Student: Here is the target, a bacterial integrase DNA-binding domain-containing protein: MKLTDLTIKRAKPKEKAYTLADGNGLSLLVDINGSKGWRYRYQFAGKTKMISLGVYPVVTLTEARTKRDEARKLVANGINPSEVRKTEKISAANQIENTFENITREWYEKRVDR

And here is the starting design, a 77-residue minibinder: SPSGLTEEEALRKFKMFIKMVATDPGFTEEEALESTLEENIDLLIAAPDPERLFRRVMKLFREIWAEAQAERAAAAQ

The two are predicted to dock like this:
Amino acid sequence: MKLTDLTIKRAKPKEKAYTLADGNGLSLLVDINGSKGWRYRYQFAGKTKMISLGVYPVVTLTEARTKRDEARKLVANGINPSEVRKTEKISAANQIENTFENITREWYEKRVDR
Amino acid sequence: SPSGLTEEEALRKFKMFIKMVATDPGFTEEEALESTLEENIDLLIAAPDPERLFRRVMKLFREIWAEAQAERAAAAQ
Repeated sequence: MKLTDLTIKRAKPKEKAYTLADGNGLSLLVDINGSKGWRYRYQFAGKTKMISLGVYPVVTLTEARTKRDEARKLVANGINPSEVRKTEKISAANQIENTFENITREWYEKRVDR
Repeated sequence: SPSGLTEEEALRKFKMFIKMVATDPGFTEEEALESTLEENIDLLIAAPDPERLFRRVMKLFREIWAEAQAERAAAAQ
């Protein structure tokens, strides 16, 4: 069932984070502190992916749907929406990625070594 | 810091994203971790100590992922 502005405005925090679905991969995560974040879930190259589309109410329901539909078009054309966002951050990420590869390797090795 | 979030603010954002992927039955652990890191790389870049934040994120991911799988297994009974 599609979301309405009224449902979103009335959504109150609970003991655990929960989601409200709009359909076609769009959902709203309602966190325990009352924060409301838009999410788009999709399949790409045989893997399940998720991207954040922003925070309600700064990003409205209409804007979230537009962003979801734009992301769906990218996926349909074989373009990963996550990679488009990553490209915008690429120069700062290069040094950090090398560090994280090393830490991830250590994390994996410690999990196996123990 | 005028350039970014505090480590605690970044962890809260990571935690929110991790909860979303960990409770979604369509994610493998590898997919969930990949999406978490890929989509939140900007939080790591902006952090005062990116390596420390990353290590804390990995610990948080493991804890939340394990809890979510246990809850899913219990609900299936």

Where do they meet?

Tutor: The binder's first helix and the following loop lie against target strands bearing Leu29, Arg39, Arg41 and Met50. Its second helix runs past the target's Lys47, Lys49, Arg85 and Lys89, and its third reaches a target helix bearing Phe100 and Trp107. All structures and outcomes here are computed, with binding judged from predicted interfaces rather than measured.

Student: What happens in the first round, with p.Glu38Asp in the binder's second helix?

Tutor: Predicted binding is much stronger, and this becomes the best design so far. Glu38 forms a salt bridge with the target's Lys49. Asp38 keeps it and also pairs with the target's Lys86, despite the like charge of Glu83 nearby. The shorter side chain probably places its carboxylate better between the lysines.

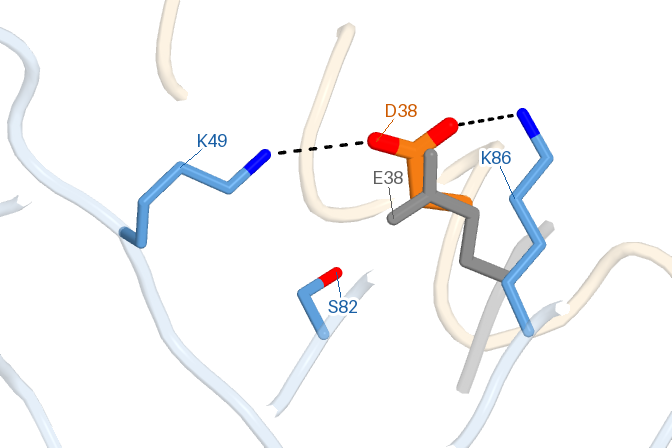
Binder mutation p.Glu38Asp near target Lys49, Ser82 and Lys86, with the old side chain gray, the new one orange and target residues blue. Only one of the repeated predictions is pictured each time, with dashes for its possible hydrogen bonds; some don't hold up in repeat predictions, and the text doesn't count them.

Student: Building on that, what about p.Phe17Leu with p.Ser35Tyr?

Tutor: The pair ranks far lower and is dropped. In the first helix, Phe17 rests on the target's Met50, Ile51 and Ser52, while Leu17 finds no lasting contact. In the second, Tyr35 trades serine's hydrogen bond to the target's Met50 backbone for one to Arg39, and the pose shifts. Lost packing or added bulk could each be responsible.

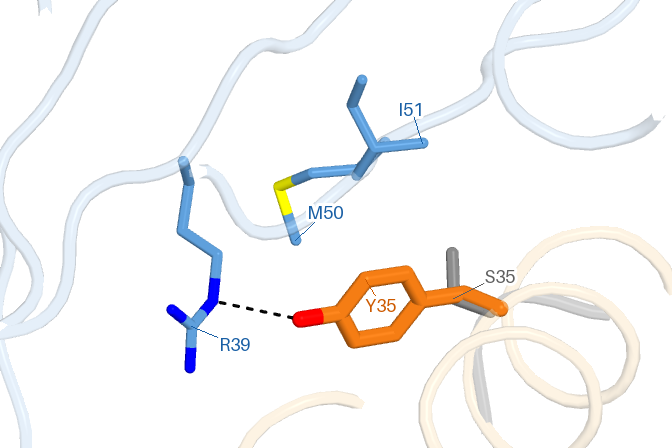
Binder mutation p.Ser35Tyr near target Arg39, Met50 and Ile51, with the old binder overlaid on the new pose.

Student: And p.Asp24Ile together with p.Glu39Arg?

Tutor: That also ranks far lower, and the binder cannot be placed reliably. Its loop residue Asp24 normally pairs with the target's Arg39 and Arg41, and its second-helix Glu39 with Arg85 and Lys89. Removing one negative charge and reversing another plausibly clashes with this basic surface, though their separate effects are unknown.

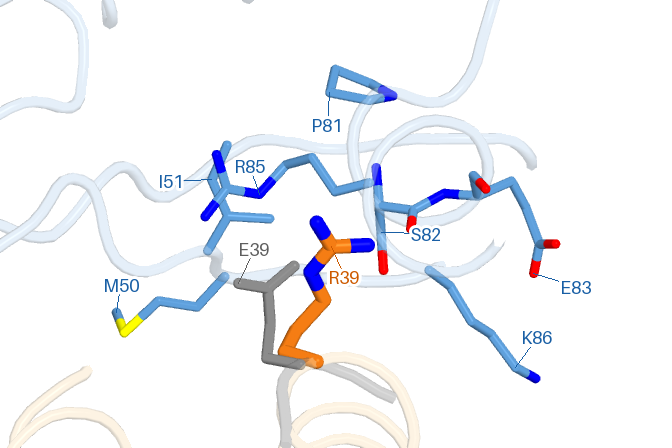
Binder mutation p.Glu39Arg, overlaid on the earlier pose, near target Ile51, Arg85 and Lys86.

Student: How does p.Glu31Asn fare?

Tutor: The modelled interaction gets much weaker. Glu31, in the binder's second helix, lies against the target's Lys47 and Thr48 and hydrogen-bonds to the Thr48 backbone. Asn31 touches only Lys47, and the binder's Ser35 loses its bond to the target's Met50 too. A shorter, neutral side chain seems unable to secure this strand.

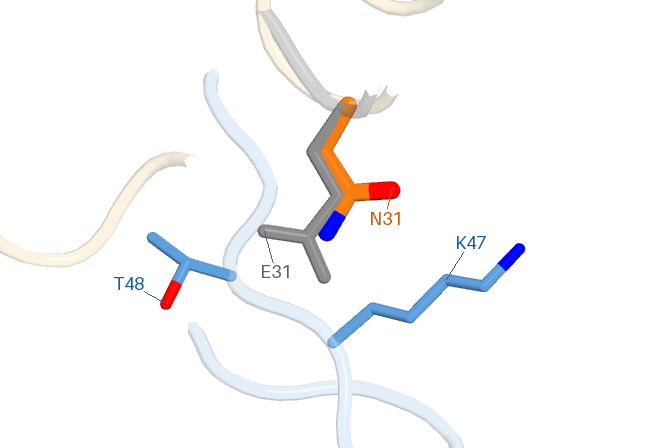
Binder mutation p.Glu31Asn beside target Lys47 and Thr48, with the old binder overlaid on the new pose.

Student: What comes of p.Ala46Val plus p.Glu71Asp?

Tutor: The design ranks higher, so both mutations carry forward. At the end of the second helix, Val46 reaches the target's Ala93, where alanine has no consistent partner. In the third helix, Asp71 preserves glutamate's salt bridge with the target's Lys16. The binder's Ile45 also gains contact with the target's Phe100. Extra nonpolar packing may help, but neither mutation can take the credit alone.

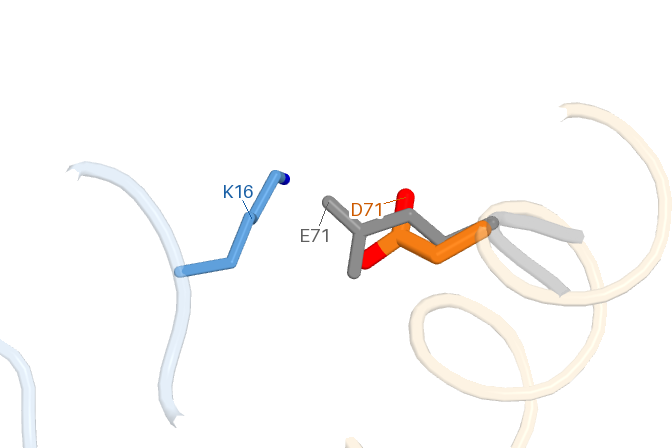
Binder mutation p.Glu71Asp beside target Lys16, with the old binder overlaid on the new pose.

Student: What if that valine then changes, with p.Val46Lys?

Tutor: Predicted binding is about the same, so Val46 stays. Lys46 only grazes the target's Ala93, which suggests that valine's packing there is not essential.

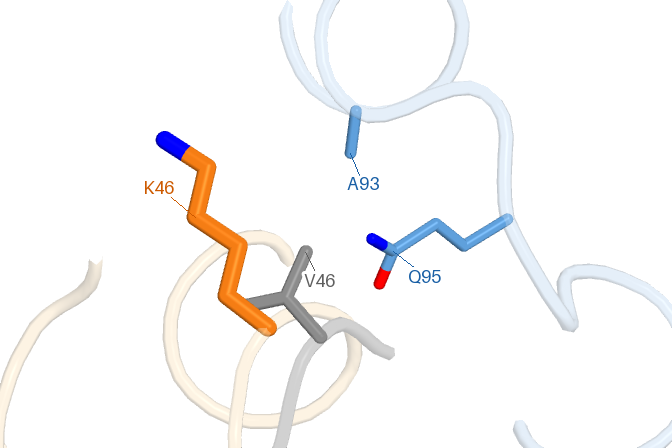
Binder mutation p.Val46Lys near target Ala93 and Gln95.

Student: And p.Leu44Tyr, in the same helix?

Tutor: The ranking hardly moves, and leucine remains. Leu44 just brushes the target's Ile103, and Tyr44 makes no persistent contact. The larger ring apparently has nothing to grip.

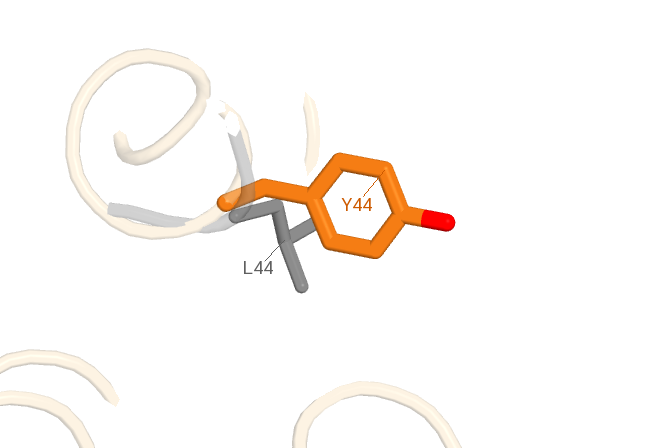
Binder mutation p.Leu44Tyr, with the old binder overlaid on the new pose and no target residue close enough to draw.

Student: What does p.Met20Gln do in the first helix?

Tutor: It weakens the modelled interaction and is not kept. Met20 nestles against the target's Leu29, Gly37 and Arg39. Gln20 still touches Leu29 and hydrogen-bonds to the target's Ser27 and Arg39, but the binder's Phe17, Lys19 and Asp24 each lose some packing. Hydrogen bonds probably fail to repay the cost of putting a polar amide in a partly greasy spot.

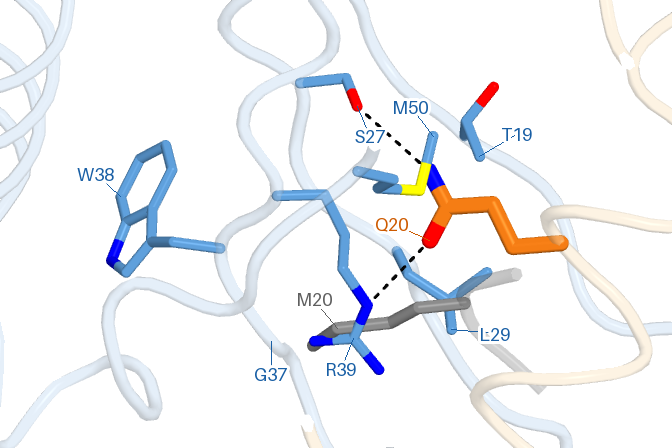
Binder mutation p.Met20Gln among target Ser27, Leu29, Gly37, Arg39 and Met50.

Student: How about p.Leu33Ile?

Tutor: It ranks about level with the best design so far, which stands. Leu33, in the second helix, scarcely reaches the target's Arg111, and Ile33 has no stable contact, so little seems to be at stake.

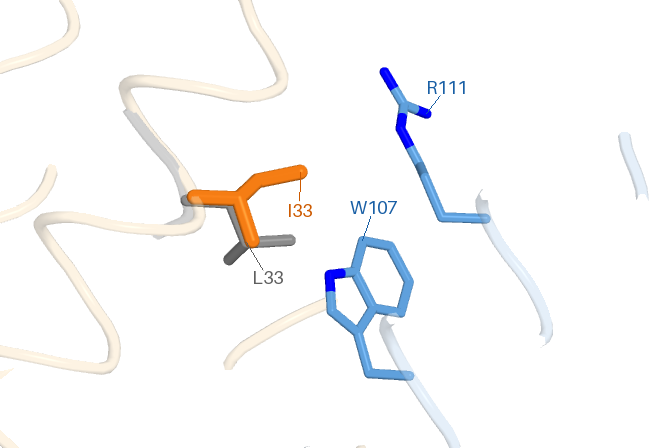
Binder mutation p.Leu33Ile near target Trp107 and Arg111.

Student: What follows from p.Lys19Ile?

Tutor: There is no clear change in predicted binding, and lysine is retained. Lys19, in the first helix, forms a salt bridge with the target's Asp31, whereas Ile19 leans on the target's Leu29. The nonpolar contact may offset the lost charge pair, or neither may matter much.

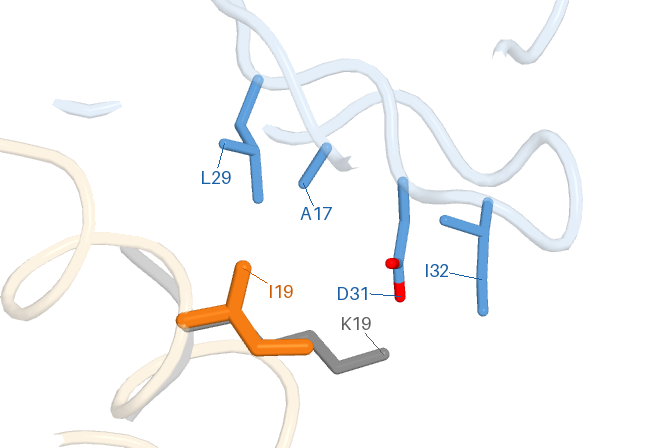
Binder mutation p.Lys19Ile near target Leu29 and Asp31.

Student: And p.Asp38Val combined with p.Phe54Ile?

Tutor: This ranks far lower, with no trustworthy arrangement of the complex. Valine cannot form Asp38's salt bridges to the target's Lys49 and Lys86. Isoleucine removes the third-helix ring that lies on the target's Ile103 and Trp107. Given the first round, the lost charge is a reasonable suspect, but this pair cannot prove it.

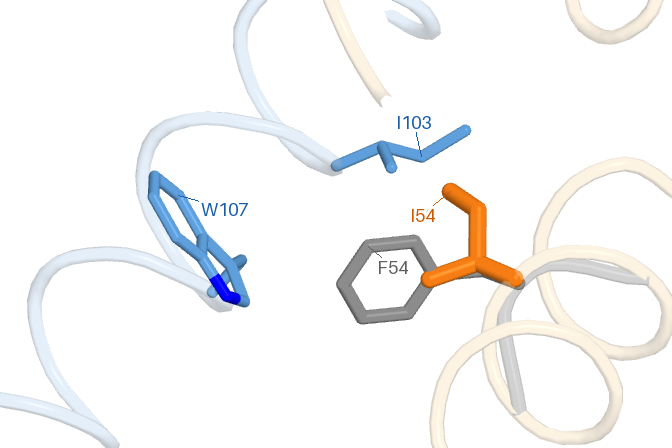
Binder mutation p.Phe54Ile, overlaid on the earlier pose, near target Ile103 and Trp107.

Student: What about p.Phe27Tyr in the loop?

Tutor: Predicted binding is far weaker, so phenylalanine stays. Phe27 lies across the target's Thr48, Lys49 and Met50. Tyr27 hydrogen-bonds to the backbone of Lys49 and Met50, but the binder's Gly26 switches its backbone bond from the target's Thr48 to Arg41. Accommodating the hydroxyl may pull the loop out of place, although the contacts do not fully explain so large a drop.

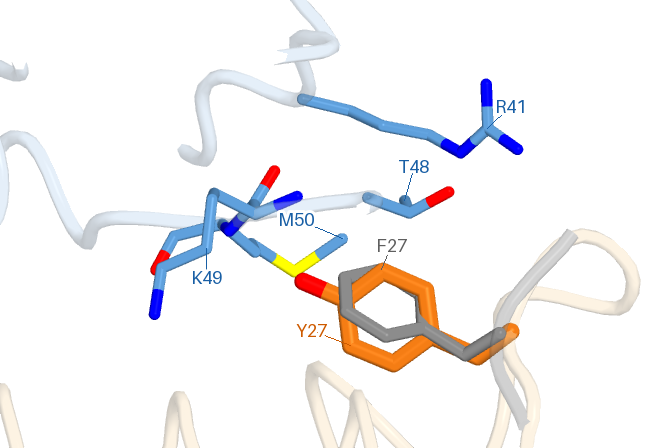
Binder mutation p.Phe27Tyr among target Arg41, Thr48, Lys49 and Met50.

Student: How does the design respond to p.Asp24Trp with p.Glu39Trp?

Tutor: It ranks far lower, and its placement becomes uncertain. Bulky, neutral rings replace the acids that pair with the target's Arg39 and Arg41 at one site and Arg85 and Lys89 at the other. Lost charge is common to both rounds involving these positions, though crowding could contribute.

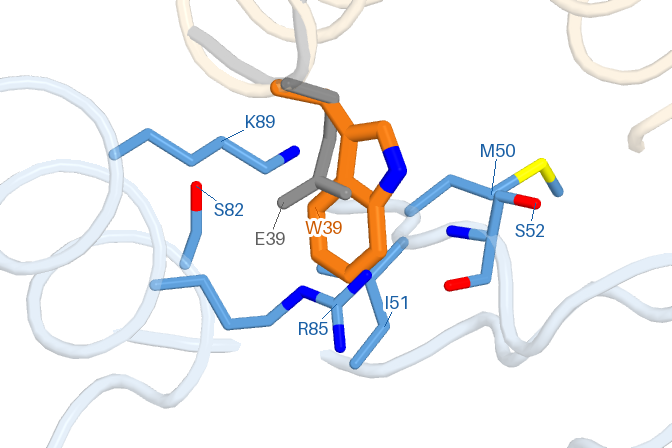
Binder mutation p.Glu39Trp, overlaid on the earlier pose, near target Ile51, Ser52, Arg85 and Lys89.

Student: And p.Met16Phe, in the first helix?

Tutor: The modelled interaction gets stronger, making this the best design so far. Met16 touches the target's Leu29 and Ser35, and Phe16 extends that coverage to its Asp31 and Gly37. A flat, rigid ring probably fits well over the strand surface, where glycine leaves room.

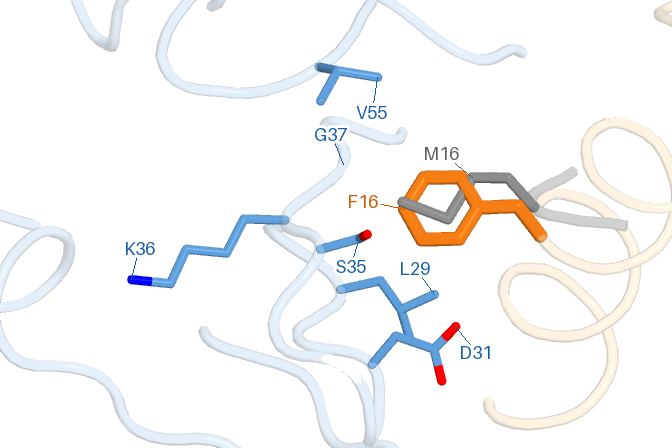
Binder mutation p.Met16Phe against target Leu29, Asp31, Ser35 and Gly37.

Student: What happens with p.Glu39Ile alone?

Tutor: Predicted binding becomes much weaker, so Glu39 stays. Ile39 still sits against the target's Ile51, but loses the salt bridges to Arg85 and Lys89 and the hydrogen bond to the Ser52 backbone. This isolates the position and suggests that packing cannot replace the carboxylate, consistent with the arginine and tryptophan variants.

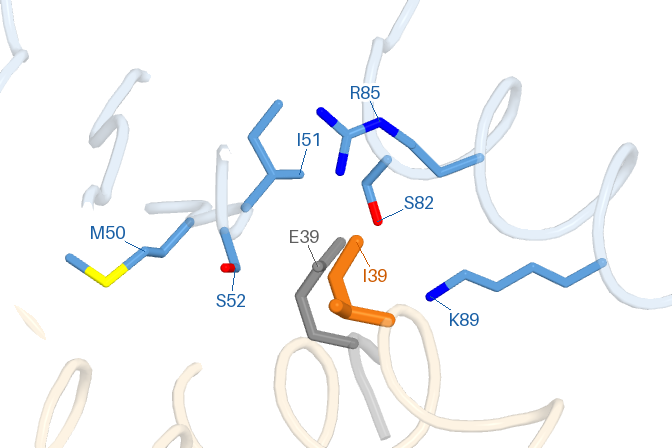
Binder mutation p.Glu39Ile near target Ile51, Ser52, Arg85 and Lys89.

Student: And p.Phe54Met?

Tutor: The ranking is essentially unchanged, and Phe54 is kept. Met54 gives up the ring's contact with the target's Trp107 at no evident cost. That points further toward Asp38 in the earlier double mutation, although branched isoleucine need not behave like methionine.

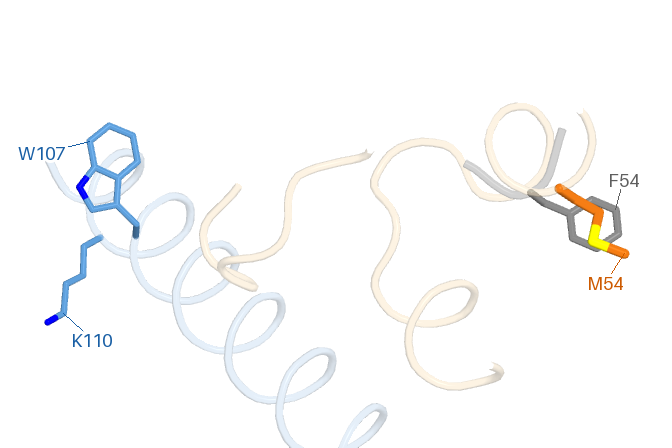
Binder mutation p.Phe54Met near target Trp107 and Lys110.

Student: What about p.Phe16His with p.Ile41Met?

Tutor: Together they rank lower and are set aside. His16 only skims the target's Leu29, Asp31, Ser35 and Gly37, which Phe16 covers. In the second helix, Met41 keeps isoleucine's contact with the target's Ile90 and adds Phe100. The smaller, more polar ring is the likelier cause, but neither mutation is tested alone.

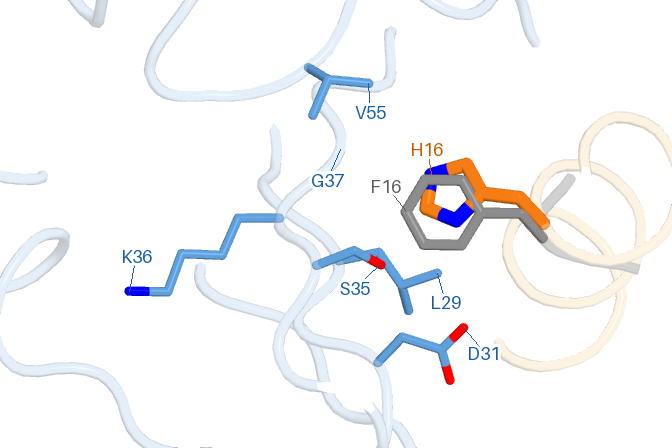
Binder mutation p.Phe16His near target Leu29, Asp31, Ser35 and Gly37.

Student: Which design is best overall?

Tutor: The one carrying p.Met16Phe, p.Glu38Asp, p.Ala46Val and p.Glu71Asp. It ranks far above the start, and its interface is predicted with confidence.

Its sequence is: SPSGLTEEEALRKFKFFIKMVATDPGFTEEEALESTLDENIDLLIVAPDPERLFRRVMKLFREIWAEAQADRAAAAQ

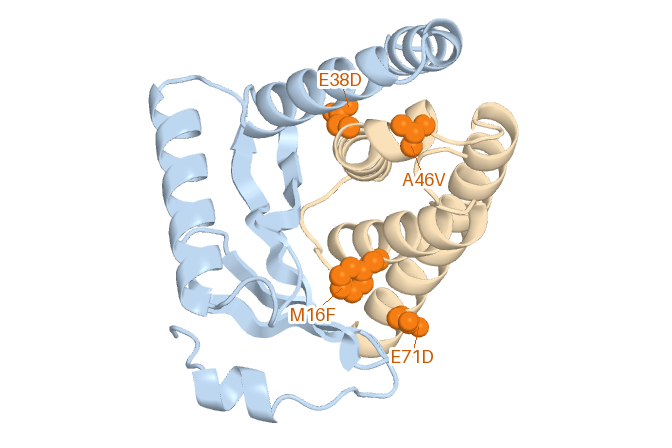
The final complex, with the target pale blue, the binder pale orange and side chains that differ from the start as orange spheres.

Student: So what does this target want from a binder?

Tutor: The predictions favor well-placed acids along the binder's second helix: Asp38 between the target's Lys49 and Lys86, Glu39 facing Arg85 and Lys89, and Glu31 reaching the Thr48 backbone. They also favor nonpolar side chains on the target's strands, with the binder's Phe16 and Met20 over Leu29 and Gly37, and its Phe27 against Thr48 through Met50.

The binder's Phe17, Asp24 and Ser35 look worth preserving, though they change only in paired mutations. Its positions 19, 33, 44, 46 and 54 tolerate the single substitutions tried. The predictions argue against neutralizing the second-helix acids at 31 and 39, or adding polar groups at 20 and 27, even when those groups make new hydrogen bonds.